# Shaping a minibinder for carnitinyl-CoA dehydratase

Covering hydrophobic strands bordered by charged loops poses a chemical problem: a binder must exclude water from the nonpolar surface without stranding nearby polar groups. Here an 83-residue minibinder faces such a site on carnitinyl-CoA dehydratase from Mycobacteriaceae.

Target sequence: MSVAALVERHGNVMVITINRPEARNAVNAAVGTAVGDALEQAQHDPEIRAVVITGAGDKSFCAGADLKAISRRENLYHPDHPEWAFAGYVRHFIDKPTIAAVNGTALGGGTELALASDLVVAEERAKFGLPEVKVGLIAGAGGVFRIVHQLPARSHWRCC

Starting binder: SSEEAKELAEYLRKNLKGVSVEQIEINGKPVLIVDVKDKTAIIIFQEDNRADLILIDKDGKLDPIFLPDMKIEEVLEYIKSLN

Modelled complex:
Amino acid sequence: MSVAALVERHGNVMVITINRPEARNAVNAAVGTAVGDALEQAQHDPEIRAVVITGAGDKSFCAGADLKAISRRENLYHPDHPEWAFAGYVRHFIDKPTIAAVNGTALGGGTELALASDLVVAEERAKFGLPEVKVGLIAGAGGVFRIVHQLPARSHWRCC
Amino acid sequence: SSEEAKELAEYLRKNLKGVSVEQIEINGKPVLIVDVKDKTAIIIFQEDNRADLILIDKDGKLDPIFLPDMKIEEVLEYIKSLN
């Protein structure tokens, strides 16, 4: 049985991988629960200094809300924490840096997930499907691109 | 490359005191997570002996430092300067 999100701890960094590559890493209830729980663990674990979130595979970071789950009337928010909003992440308070490692396409809520992070590091192949988002790109080694955007007042990290 | 990441990790473990190094792979790229004093460095390895460096303070009060497209030797010297 594959898990909806992989959660790994490497030194002082937690790495969260949305793990539904066959569904373009779309967010269903299982993803929202797994990601939300992991981020809350990171918030309260003094050994964790930062969180990286990414998508499994090489095609998609996150395609947004799982439309099949919505058609089944599935609640996509964390059942105990609807205030965390999309993917249990987008409005989830954490006072540690969050980094979105955007490995591929981000659509709709997937773009919102990336931009809710303090820093975005994107692969050259990454695409963002949220037309009102203003983006700046700084090319990095190996085709990695960074996105600069305005962040909430409580976050002062540069979007790269 | 994975070989460059392994070489840097071994060097750091052998030559710097109080440094913890873990090598992982994110999206097919080698990554080192380096804990040195009150900072954590995330090193994302690219092609041609280059890497991106993200530096994070333990207490989270300072903005992360992002240094893209560094030569591996520059990354090494930066980590040494923190120790």

All structures and binding effects here are computed estimates that await experimental testing. Each design changes the baseline, the best binder so far, and only improvements are carried forward. Residues belong to the binder unless marked as the target's.

## Design 1

What does reshaping a loop side chain with L62I do?

Prediction: The change is predicted to be tolerated, without benefit. The starting binder has no reliable placement on the target, and I62 finds no lasting partner.

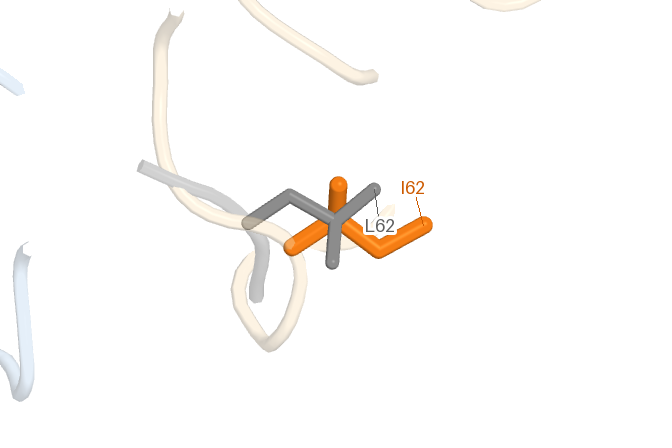
L62I, with the old side chain gray and the new orange; target residues, blue elsewhere, are too distant to draw. Dashes in these pictures mark polar contacts in a single prediction; a bond that most other predictions lack is treated as absent in the text.

## Design 2

How do the strand changes I26F, I54D and I56V fare?

Prediction: They are expected to reduce affinity. Neither version docks convincingly, so contacts cannot explain the loss.

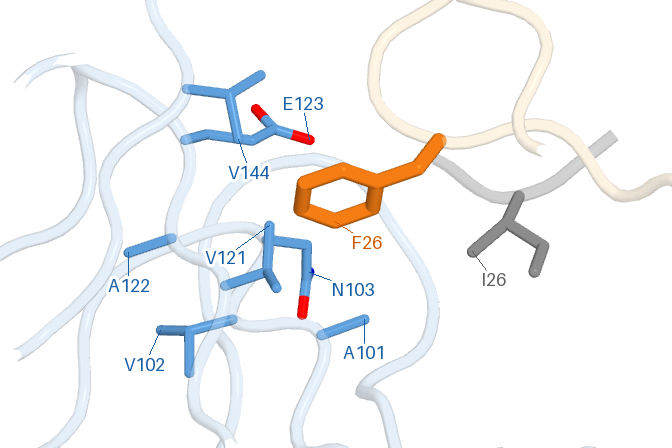
I26F with target residues including A101, N103 and V121.

## Design 3

What if the loops take N27D, D63A and P64E?

Prediction: The calculation disfavors this set. It redistributes negative charge and removes a rigid proline, but with placement still uncertain, the cause is unclear.

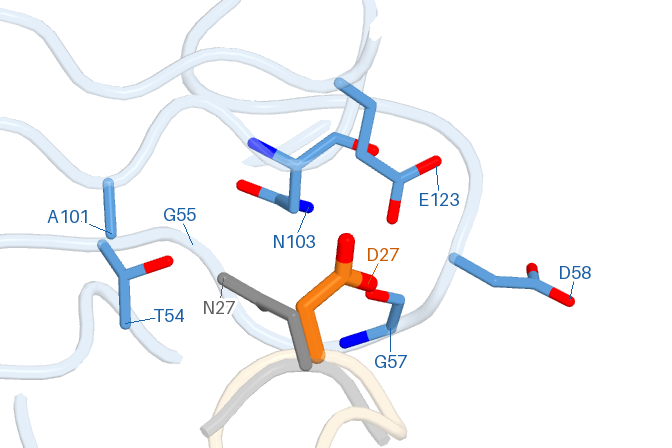
N27D near target T54, G55, N103 and E123.

## Design 4

Does F66K, trading an aromatic loop residue for a charged one, matter?

Prediction: It is predicted to strengthen binding greatly and becomes the baseline. The binder now docks in a defined way, yet K66 makes no consistent target contact. Removing an exposed hydrophobic ring may discourage competing arrangements.

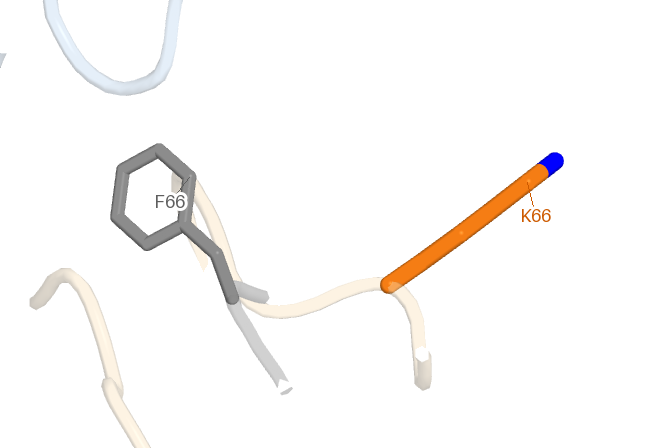
F66K, with the old binder overlaid on the new pose and no target residue nearby.

## Design 5

What follows from enlarging a loop residue with L62F?

Prediction: A large loss of affinity is expected. L62 rests against target P97, whereas the F62 variant has no dependable placement. The ring may be too bulky here.

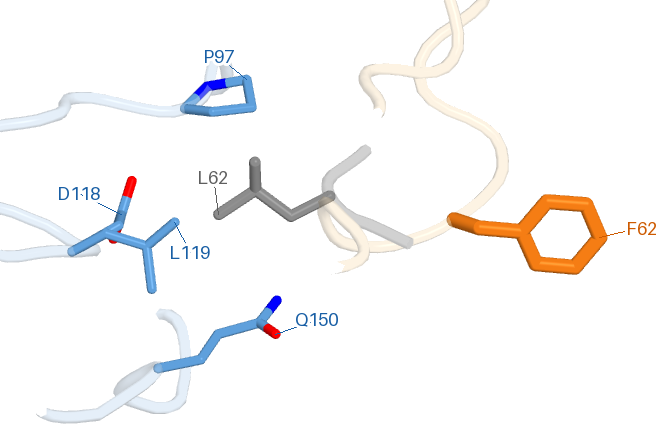
L62F overlaid on the earlier pose, near target P97, D118 and L119.

## Design 6

How do I56D, D57E and P68A affect binding?

Prediction: Together they are predicted to be severely damaging. Strand residue I56 lies against target R49 and A50; in a different pose, D56 only grazes target V121 and V144. In the loops, position 57 loses its backbone hydrogen bond to target R49, and 68 its light touch on target I147. Charging a packing position plausibly contributes.

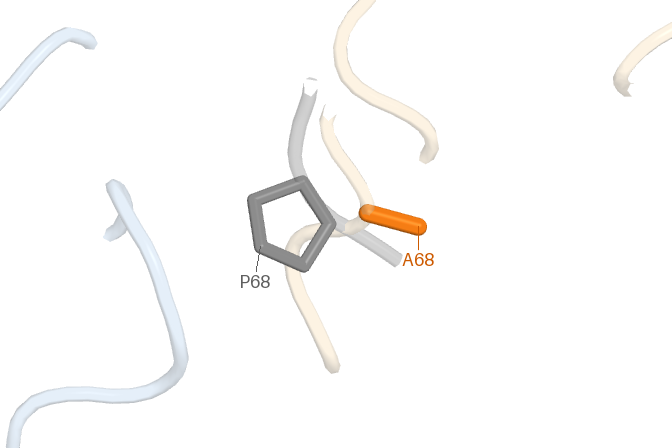
P68A, with the old binder overlaid on the new pose and no target residue within range.

## Design 7

What about K58R, which preserves a loop's positive charge?

Prediction: Binding is predicted to weaken sharply. K58 only brushes target R49, yet with arginine the docking becomes uncertain. So slight a contact does not explain the drop.

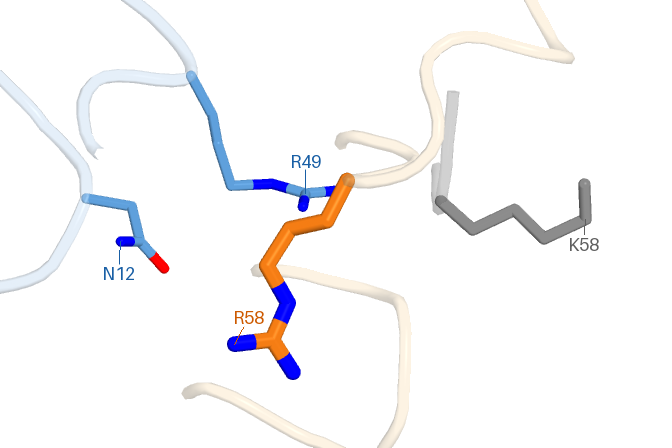
K58R placed on the earlier pose, beside target N12 and R49.

## Design 8

What happens when L62Q makes that loop position polar?

Prediction: It is expected to reduce affinity. Q62 loses leucine's contact with target P97, suggesting that this spot prefers hydrocarbon. As the binder shifts, I54 moves from target L119 to V121, and P64 settles against target P97 and L119.

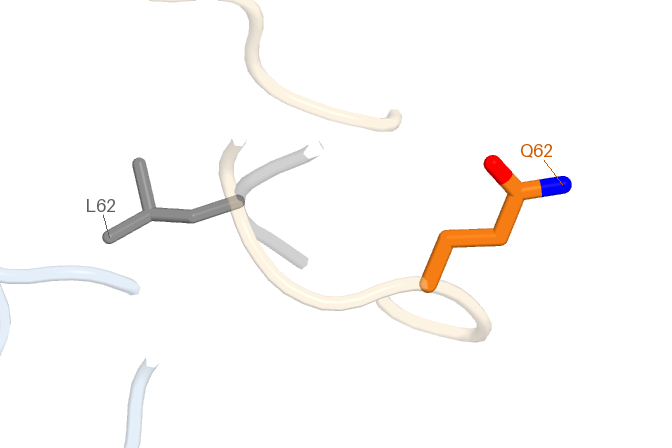
L62Q, with the old binder superposed on the new pose and no target residue near enough to show.

## Design 9

Does shortening an acidic strand residue with E47S make a difference?

Prediction: The change is predicted to be advantageous and joins the baseline. Neither side chain touches the target consistently, so the contacts leave this gain unexplained.

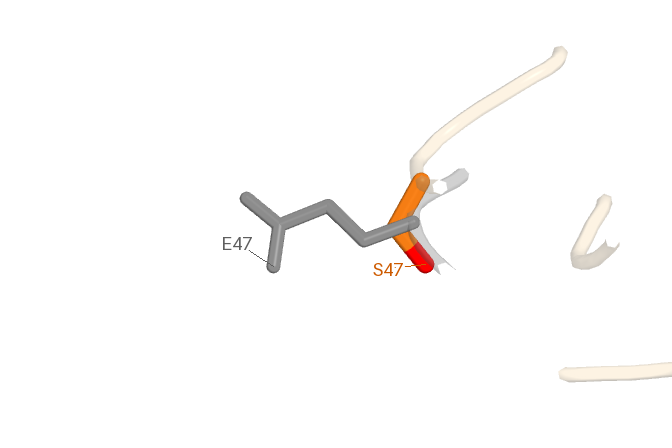
E47S, with no target residue in drawing range.

## Design 10

How does the first strand respond to I24Y?

Prediction: The calculation strongly disfavors it. I24 sits against target H10, while tyrosine leaves no credible docking, perhaps because its larger ring crowds that contact.

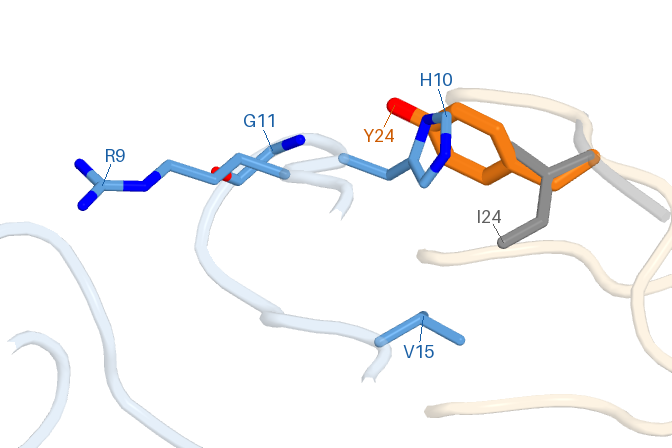
I24Y overlaid on the earlier pose, with target R9, H10, G11 and V15.

## Design 11

What comes of combining N27G, D52T and L67T?

Prediction: The trio is expected to enhance affinity and becomes the baseline. Loop residue N27 hydrogen-bonds to target T54 and the G55 backbone, which glycine merely skims. However, strand residue T52 presses against target V121, which aspartate only grazed, and the shifted pose brings I26 onto target V52. E22 loses its hydrogen bond to target G11, L62 leaves target D118, and position 67 stays unengaged. Better nonpolar packing may outweigh the lost hydrogen bonds.

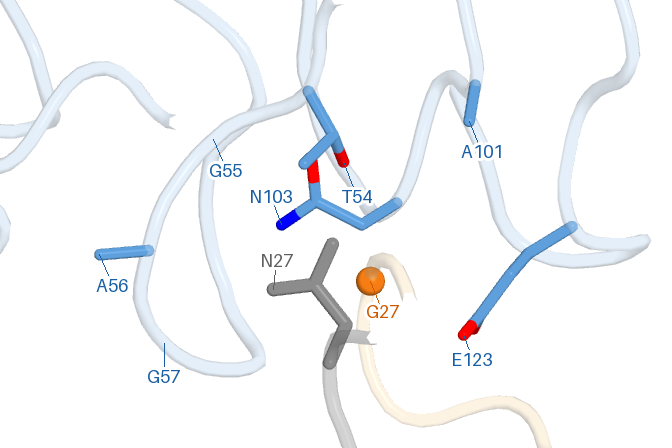
N27G beside target T54, G55, N103 and E123.

## Design 12

Where do V36K, K66D and P68T lead?

Prediction: They are predicted to be tolerated, and the baseline stands. Two previously unengaged loop positions find partners: D66 forms a salt bridge with target R146, and T68 meets target V144. Position 36 stays off the interface. The cost of stripping water from polar groups may offset the added contacts.

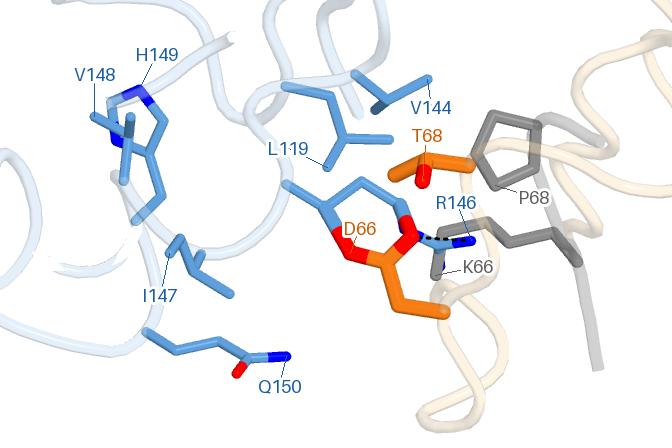
P68T and K66D with target residues including V144 and R146.

## Design 13

What is the effect of I42T, D57Q and T67K?

Prediction: Affinity is expected to fall steeply. In the baseline, strand residue I42 covers target V13, D57 grazes target R49, and T67 lacks a steady partner. The variant has no settled placement, possibly in part because threonine covers valine less well.

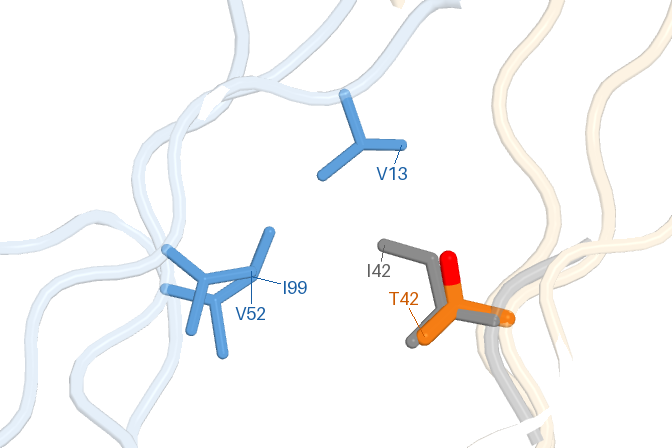
I42T placed on the earlier pose, near target V13, V52 and I99.

## Design 14

How do L53I, I56K and L62V play out?

Prediction: They are predicted to weaken binding. I56 lies against target R49, A50 and P97; in a different pose, K56 forms a salt bridge with target D118 and hydrogen bonds to the target's I94 and K96 backbone. Position 62 trades target P97 and L119 for D118, while 53 stays unengaged. The polar links may not repay the lost hydrophobic fit.

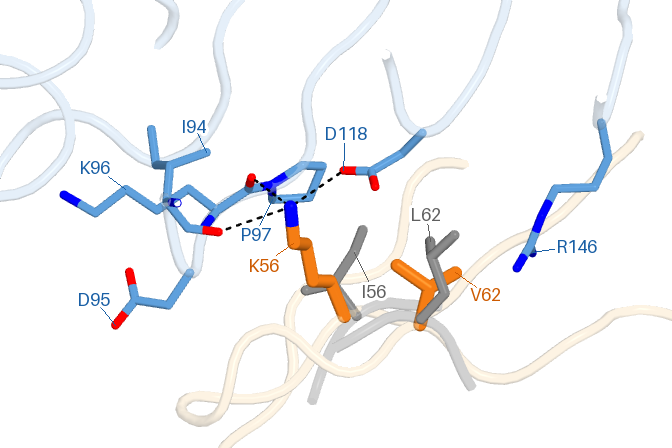
I56K and L62V near target I94, K96 and D118, with the old binder overlaid on the new pose.

## Design 15

What if G60Q gives a loop glycine a side chain?

Prediction: This is disfavored by the calculation. Q60 leans on target R49 and K96, which glycine only brushes. The binder shifts, restoring E22's hydrogen bond to target G11 but pulling I26 off target V52. Local contact apparently costs packing elsewhere.

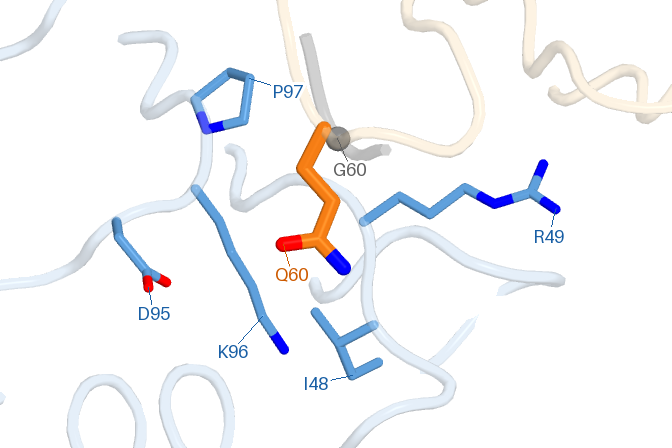
G60Q near target R49, K96 and P97.

## Design 16

What results from T40Y, T52A and G60Y?

Prediction: The combination is predicted to be highly damaging. T40 hydrogen-bonds to target R49, T52 contacts target V121, and G60 skims the target's loops, but the variant docks unreliably. Crowding by the tyrosines or reduced packing by alanine could be responsible.

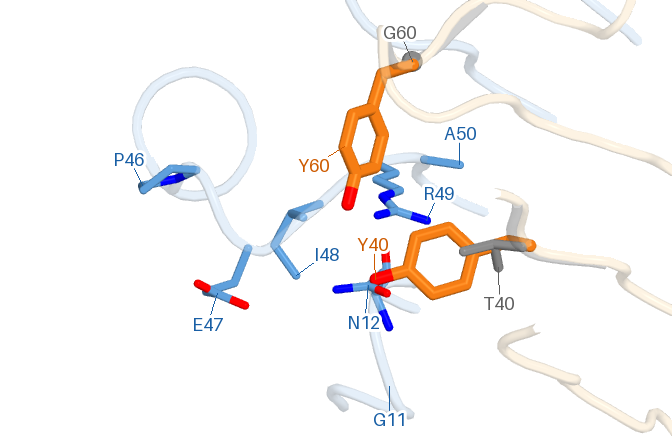
G60Y and T40Y overlaid on the earlier pose, with target residues including N12, R49 and A50.

## Design 17

How do D35E, V36I and K39Y act in the strands?

Prediction: The calculation favors them, giving a new baseline. D35 only grazes target G11 and N12; in a shifted pose, E35 nestles against both and hydrogen-bonds to the N12 backbone. Position 36 stays unengaged, and 39 still just brushes target R49. Glutamate's longer reach is a plausible cause, though it is not tested alone.

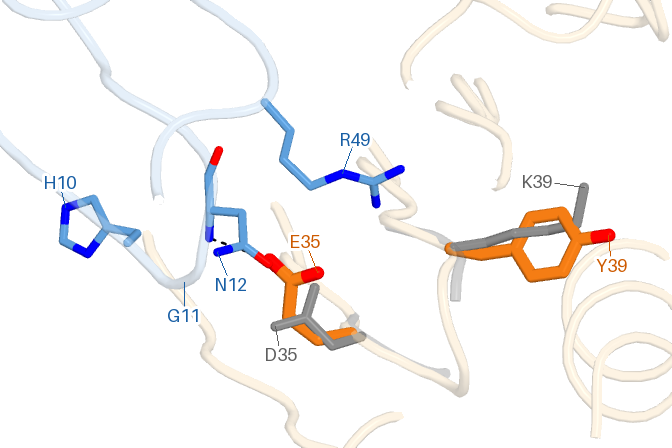
D35E and K39Y with target H10, G11, N12 and R49.

## Design 18

What does L62I do on this baseline?

Prediction: Affinity is expected to stay about the same, so leucine remains. I62 keeps the contact with target P97 and adds target I99 and L119. Either isomer seems to supply enough hydrophobic cover.

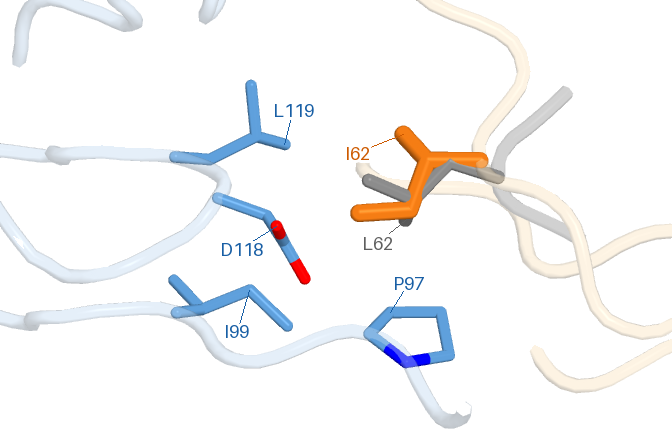
L62I with target P97, I99, D118 and L119.

## What this target wants

Design 17 is the best overall, with far stronger predicted binding than the start. It carries N27G, D35E, V36I, K39Y, E47S, D52T, F66K and L67T.

Final binder: SSEEAKELAEYLRKNLKGVSVEQIEIGGKPVLIVEIKDYTAIIIFQSDNRATLILIDKDGKLDPIKTPDMKIEEVLEYIKSLN

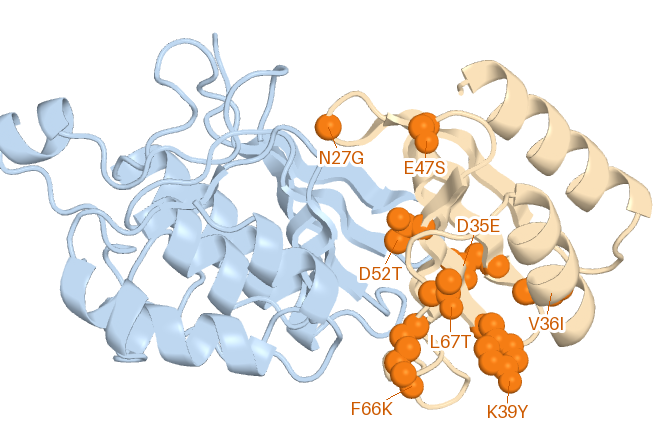
The final complex, with the target pale blue, the binder pale orange and changed side chains as orange spheres.

The predictions favor a sheet of branched aliphatic side chains. I24 and I33 meet target H10, I26 covers target V15, V52 and T54, and I42 covers target V13. I44, I54 and the small T52 gather on target V121, and I56 rests on target A50. Loop position 62 suits leucine or isoleucine against target P97.

Modelled hydrogen bonds secure the rim: E22 to target H10, E35 to target N12, and T40 and the backbones of D38 and D57 to target R49. Away from direct contact, the calculation prefers lysine to phenylalanine at 66, and serine to glutamate at 47.

The predictions argue against tyrosine at 24, arginine at 58, glutamine at 60, and phenylalanine or glutamine at 62. Charge at 54 or 56 and threonine at 42 also look unfavorable, though only combined changes support this. Overall, they favor preserving the hydrophobic fit over simply adding contacts.